# Nanobody side chains at the surface of a lipoate–protein ligase

The target is a lipoate–protein ligase from an unclassified Candidatus Bathyarchaeota, possibly a single domain of it: MIGTSELKAQGGKLIRVECDVHERSNVVMRLIITGDFFLHPEEAIEELEGSLLMLRAEPEILTSHIQSFFAKEYTLVGAKPEDFVNAILNAISDAKAGKQ

The starting nanobody, numbered sequentially along its chain, was: QVQLVESGGGLVQAGDSLRLSCAASGRISSDGAAGWFRQALGKEREFVAVISGDGDDTYYTDSVKGRFTISRDNAKNTVYLQMNSLKPEDTAVYYCARASELLGGRAFREEYYDYWGQGTQVTVSS

Predicted structure:
Amino acid sequence: MIGTSELKAQGGKLIRVECDVHERSNVVMRLIITGDFFLHPEEAIEELEGSLLMLRAEPEILTSHIQSFFAKEYTLVGAKPEDFVNAILNAISDAKAGKQ
Amino acid sequence: QVQLVESGGGLVQAGDSLRLSCAASGRISSDGAAGWFRQALGKEREFVAVISGDGDDTYYTDSVKGRFTISRDNAKNTVYLQMNSLKPEDTAVYYCARASELLGGRAFREEYYDYWGQGTQVTVSS
């Protein structure tokens, strides 16, 4: 099940999320985050994306992992960690609403 | 087709300033990230600075932070790099780069940029 979101946080920049949630297992199979923000070091965005794969697509589980990622030492410009939580959960909700 | 043209390079002495300009000669399909990279003789090309599409957010490599300022004028489709307090280690060919897509955390990696200038030489003598 494919879901997408586009979020423009107040005081922040555009965040886009595309996800694929496996219907029967309810796990995140793919997640790509883009947008007009900066996240350093250069490998950090792929670490965030990868940390969410094969998790159950549940708001509490995903939020906890996203918050744990941002508790590490990173530099984020143009967005806040909660913006990523909201954008990712919106994409997951979109995937579950679009039954194909 | 988009072409990027850098200008403003040259030979200067340590402590001097230079301003680089990067004008696009065609239309870029989106207001994606824009950046400056540099390549010193015998070294790999490295990230210098990036700016968001709206120009409000920037990020710099540590060695230039506080000395260099990236800016853009979207009405003129031009990106700038103001280089103050230049040092001999800033000697390099400077390249501007533009993306057709939003890069997010991928803006520091040269392989994600679609359009490149020819480069402009900056030489800083002691």
């Amino acid at each position: 099940m494919i879901g997408t979101s586009e979020l423009k946080a107040q005081g922040g920049k555009l965040i886009r999320v595309e996800c694929d949630v496996h219907e029967r297992s309810n796990v995140v199979m793919r997640l790509i985050i883009t947008g007009d923000f900066f996240l350093h070091p250069e490998e950090a965005i792929e670490e965030l994306e990868g940390s969410l794969l094969m998790l159950r697509a549940e708001p509490e589980i995903l939020t906890s992992h996203i918050q744990s990622f941002f508790a590490k030492e990173y530099t984020l410009v143009g967005a806040k960690p909660e913006d990523f939580v909201n954008a990712i959960l919106n994409a997951i909700s979109d995937a579950k609403a679009g039954k194909q | 087709q988009v072409q990027l043209v850098e200008s403003g390079g040259g030979l200067v002495q340590a402590g001097d300033s230079l301003r680089l300009s990067c004008a696009a000669s065609g239309r870029i399909s989106s207001d994606g990230a824009a950046g400056w990279f540099r390549q010193a003789l015998g070294k790999e090309r490295e990230f210098v600075a990036v700016i968001s599409g709206d120009g409000d957010d920037t990020y710099y490599t540590d060695s230039v932070k506080g000395r260099f300022t990236i800016s853009r004028d979207n009405a003129k489709n031009t990106v700038y790099l103001q280089m103050n307090s230049l040092k001999p280690e800033d000697t390099a060919v400077y390249y501007c780069a533009r993306a057709s897509e939003l890069l997010g955390g991928r803006a520091f990696r040269e392989e994600y940029y679609d359009y490149w200038g020819q480069g402009t030489q900056v030489t800083v003598s002691s």

All structures and binding effects here are computed estimates that only experiments could confirm.

## The loops and the surface around target Phe38

The first trial put proline in place of Ala33 in CDR1 and serine in place of Phe108 in CDR3, and the variant was predicted to associate more readily than the starting design. Ala33 had made no steady contact, while proline grazed target Phe38. Phe108 had packed against target Leu39, His40 and Glu42, but serine only brushed the last two. Hydrogen bonds from the binder's Gly53 backbone to target Asp36 and from its Tyr59 to target His40 also disappeared. These mostly lost contacts did not explain the gain. Both replacements were carried into the working design.

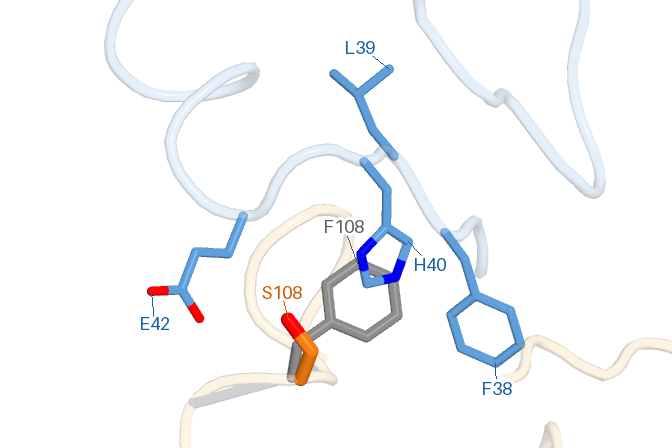
Serine in place of Phe108 near target Phe38, Leu39, His40 and Glu42, with the old side chain gray, the new one orange and target residues blue. The close-ups each come from a single predicted structure, whose polar contacts are dashed; the text follows the consensus of the predictions, so the two can differ.

Leucine in place of Tyr112, in CDR3, amounted to a large downgrade in predicted binding. The tyrosine had made only glancing contact with target Glu46, yet the variant could not be placed reliably on the target. So small a contact hardly accounted for the result, and Tyr112 stayed.

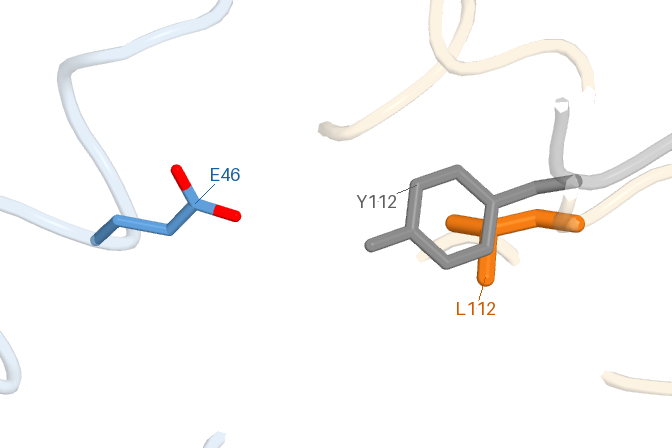
Leucine in place of Tyr112, beside target Glu46.

Asparagine in place of Tyr59, in CDR2, came out worse than the working design in computed binding. The tyrosine had rested against target His40 and Thr75, whereas asparagine packed on target Phe38. The binder's Asp57 gained packing on target Lys13, and its Leu103 a backbone hydrogen bond with target Gly35. These apparently could not make up for losing the ring's reach, so the tyrosine was kept.

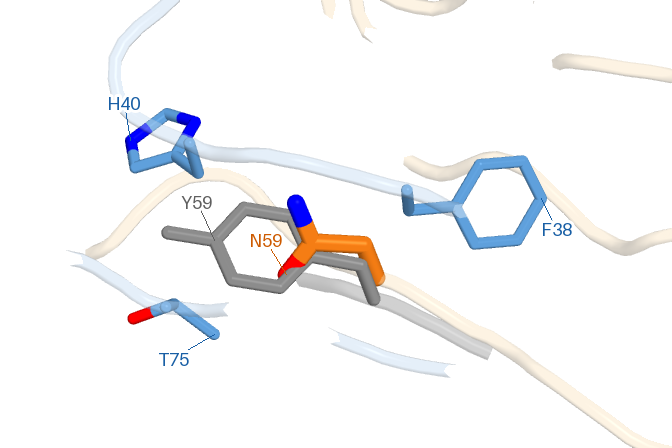
Asparagine in place of Tyr59, with target Phe38, His40 and Thr75.

With asparagine in place of Val50 and isoleucine in place of Gly104, the complex was predicted to be far less stable. Val50 in CDR2 had packed on target Phe38, and Gly104 in CDR3 had shared a backbone hydrogen bond with target Gly35. The variant had no dependable pose and was dropped. Either a polar amide against the aromatic ring or a branched side chain at a close backbone contact could have been responsible.

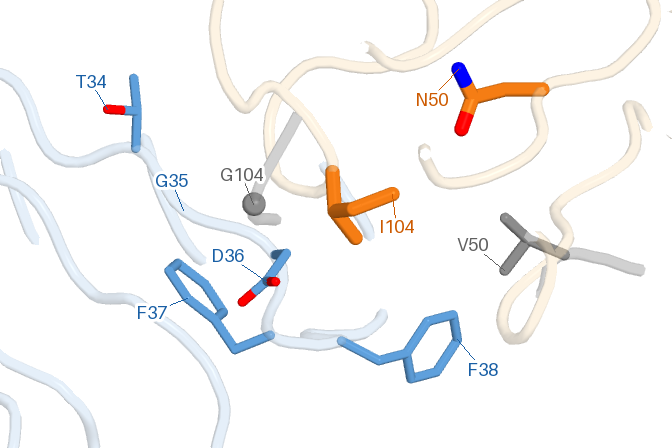
Isoleucine in place of Gly104 and asparagine in place of Val50, with target residues Thr34 through Phe38.

The variant with arginine in place of Ser108 behaved as a severely compromised binder in the predictions. Serine had lightly touched target His40 and Glu42, and arginine might have seemed a natural partner for that glutamate, but no trustworthy pose emerged. A nearby opposite charge helps only if the side chain can fit and point toward it, which may have been impossible here. Serine remained.

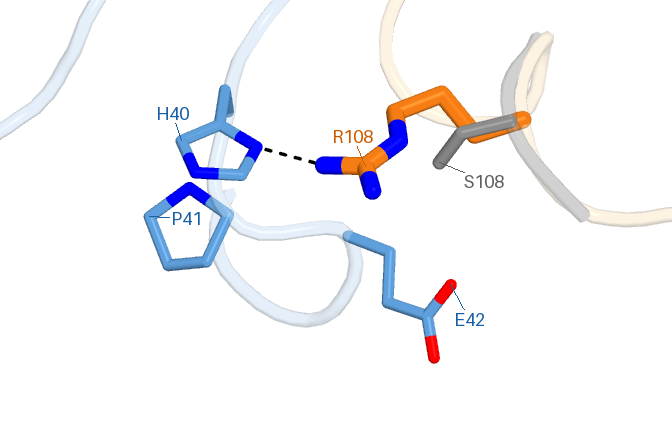
Arginine in place of Ser108, near target His40, Pro41 and Glu42.

With aspartate in place of Ala107 and glutamate in place of Tyr112, both in CDR3, the predicted grip on the target was tighter than before. Aspartate kept alanine's packing on target Phe38 and added a hydrogen bond to target His40, whose ring can donate one to a carboxylate. Glu112 made no lasting contact. Elsewhere, the binder's Gly105 gained a backbone hydrogen bond with target Phe37, and its Arg109 gained a salt bridge and a hydrogen bond to the backbone at target Glu42.

Both replacements joined the working design, although their contributions could not be separated. The pair also showed that tyrosine was dispensable at 112 in this setting, leaving the leucine result unexplained.

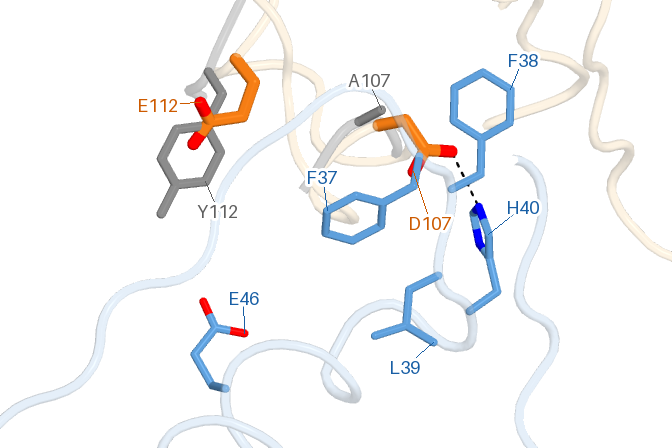
Aspartate in place of Ala107 and glutamate in place of Tyr112, with target Phe38, His40 and Glu46.

## CDR contacts along the target's strands

The variant with glycine in place of Thr58, in CDR2, was predicted to associate less readily than the working design. Threonine had skimmed target Phe38 and Val77, and glycine skimmed only Phe38. The binder's Gly105 lost its bond to target Phe37, although Leu103 gained one to target Gly35 and Asp57 packed on target Lys13. Glycine's flexibility may have loosened this part of the binder, and it was not adopted.

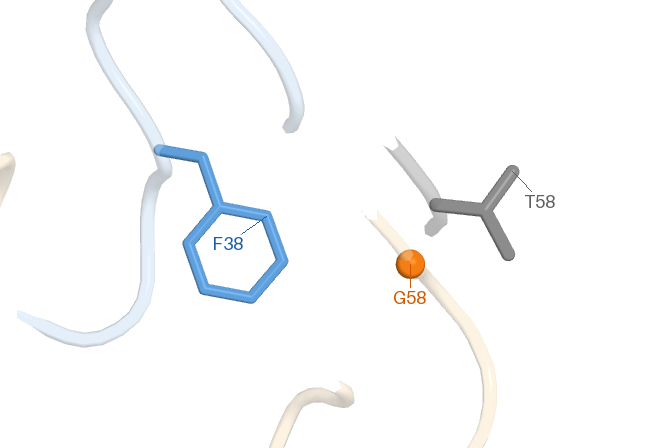
Glycine in place of Thr58, next to target Phe38.

Proline in place of Leu102 with alanine in place of Asp107, both in CDR3, counted as a major downgrade in modelled binding. Leucine had packed on target Leu14, Gly35 and Asp36, and proline no longer reached Leu14. Alanine still lay against target Phe38 but could not hydrogen-bond to target His40, and the binder's Gly105 lost its bond to target Phe37. The missing carboxylate, proline's rigid backbone or both may have been to blame. Neither replacement was kept.

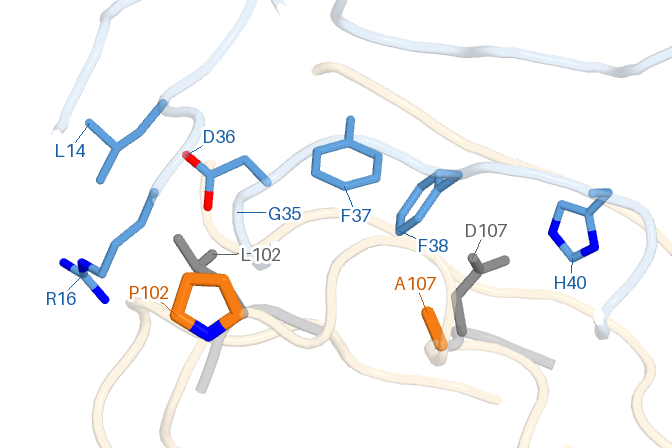
Proline in place of Leu102 and alanine in place of Asp107, with target Leu14, Gly35, Asp36, Phe38 and His40.

Isoleucine in place of Pro33 with histidine in place of Asp107 fell far short of the working design in predicted binding. The light contact at 33 shifted from target Phe38 to Gly35 and Asp36. Histidine packed on target Phe38 and Leu39 without bonding to His40. The binder also lost the Gly105 bond to target Phe37 and the Arg109 salt bridge to target Glu42. New packing by its Ser52 and Asp57 seemed a poor exchange for these polar links, and the pair was discarded.

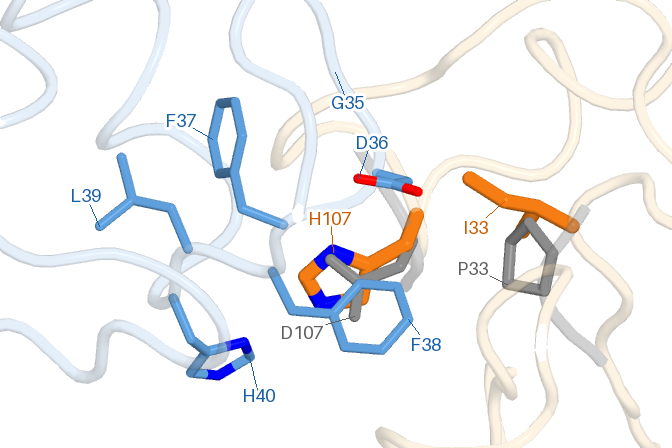
Histidine in place of Asp107 and isoleucine in place of Pro33, with target residues Gly35 through His40.

With glutamate in place of both Asp56 and Asp107, the complex was predicted to be about equally stable. Position 56, in CDR2, still just grazed target Lys13. Glu107 preserved the Phe38 packing and His40 hydrogen bond on the target, and added packing on His40 and a bond to the Leu39 backbone. The binder's Gly105 bond to target Phe37 was lost again, so that loss alone was evidently tolerable. Either acid seemed able to serve at 107, and the working design stayed unchanged.

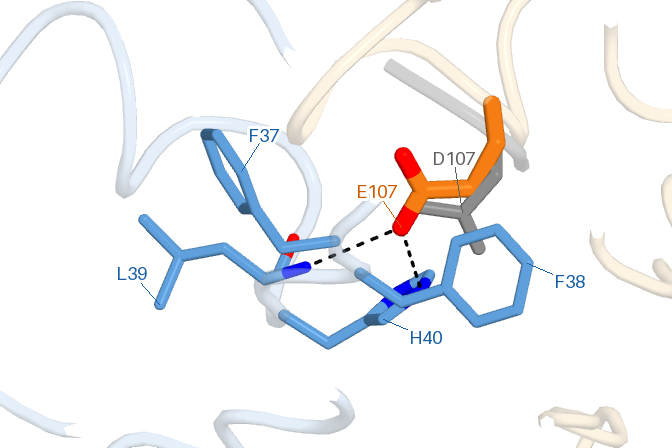
Glutamate in place of Asp107, with target Phe37, Phe38, Leu39 and His40.

The variant with valine in place of Leu102 behaved as an improved binder in the calculations. Valine kept the packing on target Gly35 and Asp36 and gave up target Leu14, while the binder's Pro33 settled more fully against target Phe38. A shorter side chain may have let the loops seat better. Proline had made the same contacts at 102 as valine, so losing Leu14 probably did not explain that earlier setback. Valine entered the working design.

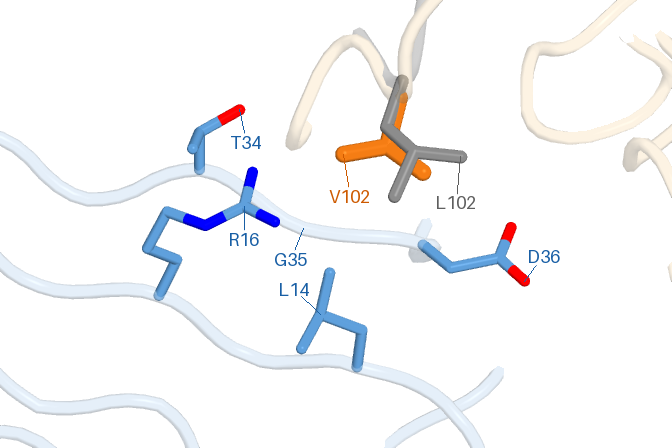
Valine in place of Leu102, near target Leu14, Gly35 and Asp36.

With phenylalanine in place of Gly104, the predicted grip was far looser than before. Glycine had hydrogen-bonded backbone to backbone with target Gly35, and the variant yielded no credible pose. This single replacement implicated position 104 directly. Glycine probably allowed a close approach or a backbone turn that bulky residues could not, and it was retained.

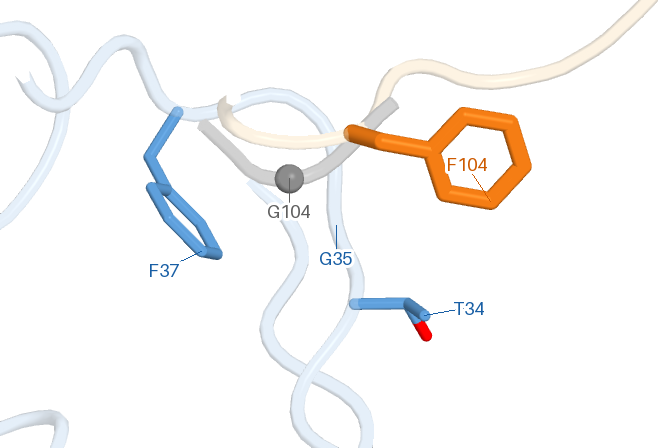
Phenylalanine in place of Gly104, with target Thr34, Gly35 and Phe37.

The variant with serine in place of Asp57 and isoleucine in place of Gly104 was predicted to associate far less readily. Asp57 in CDR2 had formed a salt bridge with target Lys13 and packed on target Val77, and neutral serine could not supply that charge. The pose was again unreliable and the pair was dropped. Because bulk at 104 could have sufficed, the trial said little about serine itself.

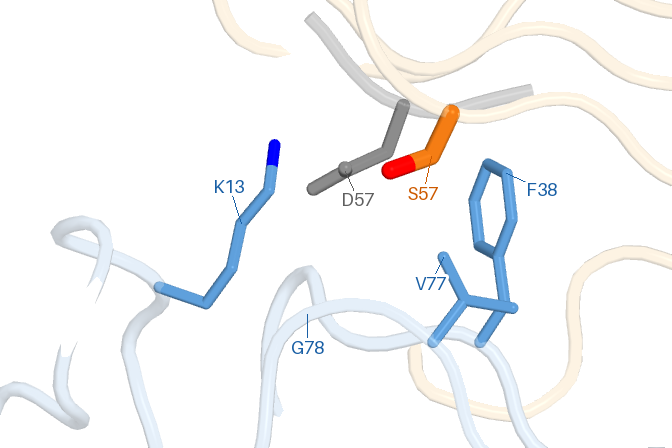
Serine in place of Asp57, with target Lys13, Phe38, Val77 and Gly78.

Valine in place of Tyr59 with phenylalanine in place of Leu103 was a steep downgrade in computed binding. Tyrosine had by now spanned target Phe38, His40 and Thr75, and valine traded Thr75 for Val77. In CDR3, Leu103 had brushed target Thr34 and Gly35, but phenylalanine brushed only Gly35. Like asparagine, valine at 59 missed Thr75, suggesting that reach mattered, though Phe103 may have shared the blame. Both were set aside.

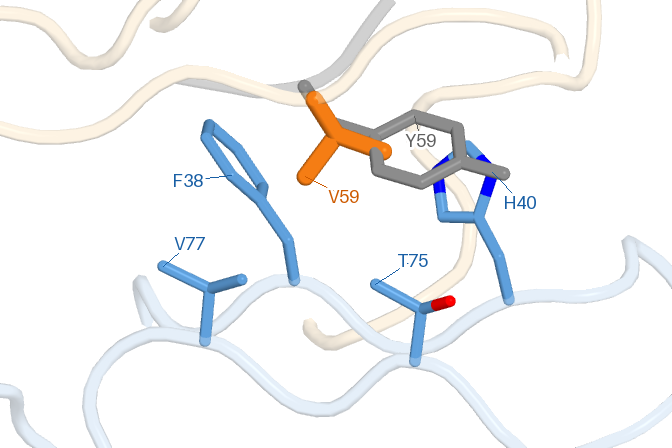
Valine in place of Tyr59, with target Phe38, His40, Thr75 and Val77.

## The target's acidic residues

Aspartate in place of Gly53, in CDR2, compared unfavorably with the working design in predicted binding. Glycine had lightly touched target Asp36, while aspartate held no steady contact, and the binder's Asp54 no longer sat near Asp36. Another negative charge may have nudged this already acidic loop away from the target's carboxylate. Glycine stayed.

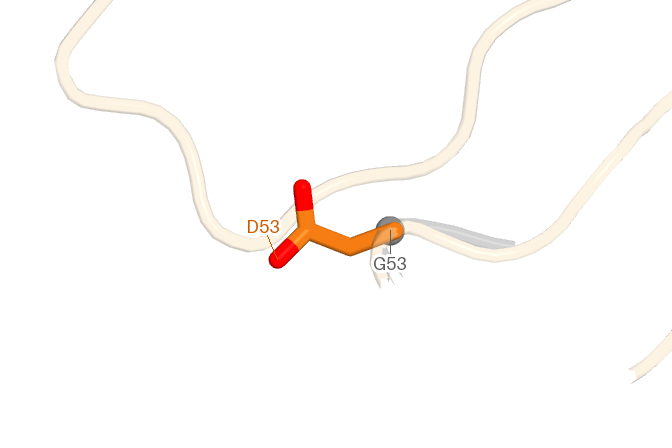
Aspartate in place of Gly53, with no target residue close enough to be drawn.

With serine in place of Arg109, in CDR3, the modelled complex was much less stable. Arginine had formed salt bridges with target Glu42 and Glu46, packed along Glu42 and hydrogen-bonded to its backbone. Serine managed only hydrogen bonding to Glu42. This acidic patch appeared to need a long, positively charged partner, and arginine was kept.

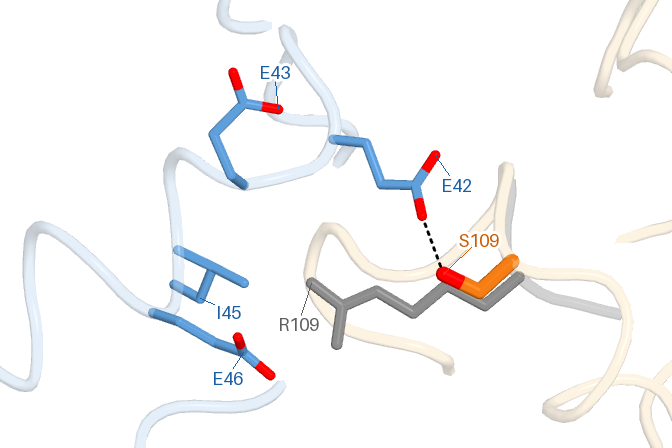
Serine in place of Arg109, with target Glu42, Glu43, Ile45 and Glu46.

The variant with methionine in place of Thr58 and tryptophan in place of Arg106 behaved as a badly compromised binder in the predictions, with no reliable pose. Thr58 had been a marginal contact. Arg106 in CDR3 had hydrogen-bonded to the backbone of target Ile33, packed on Ile45 and formed a salt bridge with Glu49. Tryptophan offers bulk without that charge, making it the likelier culprit, though the trial did not isolate it. Neither replacement was retained.

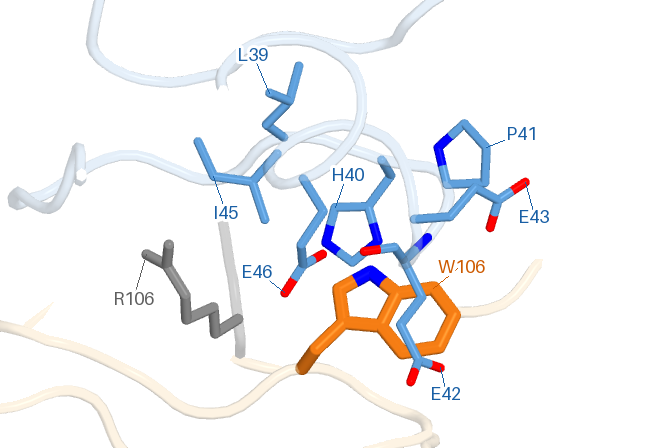
Tryptophan in place of Arg106, laid onto the earlier design's pose, near target Leu39, Glu42, Ile45 and Glu46.

## The interface as a whole

The best design carried Pro33, Val102, Asp107, Ser108 and Glu112. It was predicted to bind far better than the starting nanobody, with a confidently modelled interface.

Its sequence was: QVQLVESGGGLVQAGDSLRLSCAASGRISSDGPAGWFRQALGKEREFVAVISGDGDDTYYTDSVKGRFTISRDNAKNTVYLQMNSLKPEDTAVYYCARASEVLGGRDSREEEYDYWGQGTQVTVSS

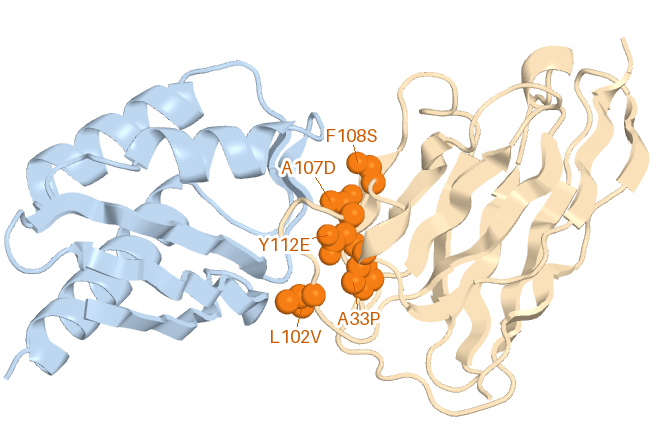
The final complex, with the target pale blue, the binder pale orange and the side chains that differ from the start shown as orange spheres.

The predictions favored a binder that surrounded target Phe38, here with Pro33, Val50, Ser52, Tyr59 and Asp107. They preferred tyrosine at 59, reaching target His40 and Thr75, and an acid at 107 to hydrogen-bond with His40. In CDR3, compact valine suited 102, while Gly104 and Gly105 paired with the target's backbone.

Complementary charges flanked this core. The binder's Asp54 and Asp57 met target Lys13, Arg106 met target Glu49, and Arg109 met target Glu42 and Glu46, though only Arg109 among these was tested alone. The predictions argued against bulk at 104, losing the arginine at 109, shortening Tyr59, and placing aspartate at 53, glycine at 58, arginine at 108 or leucine at 112.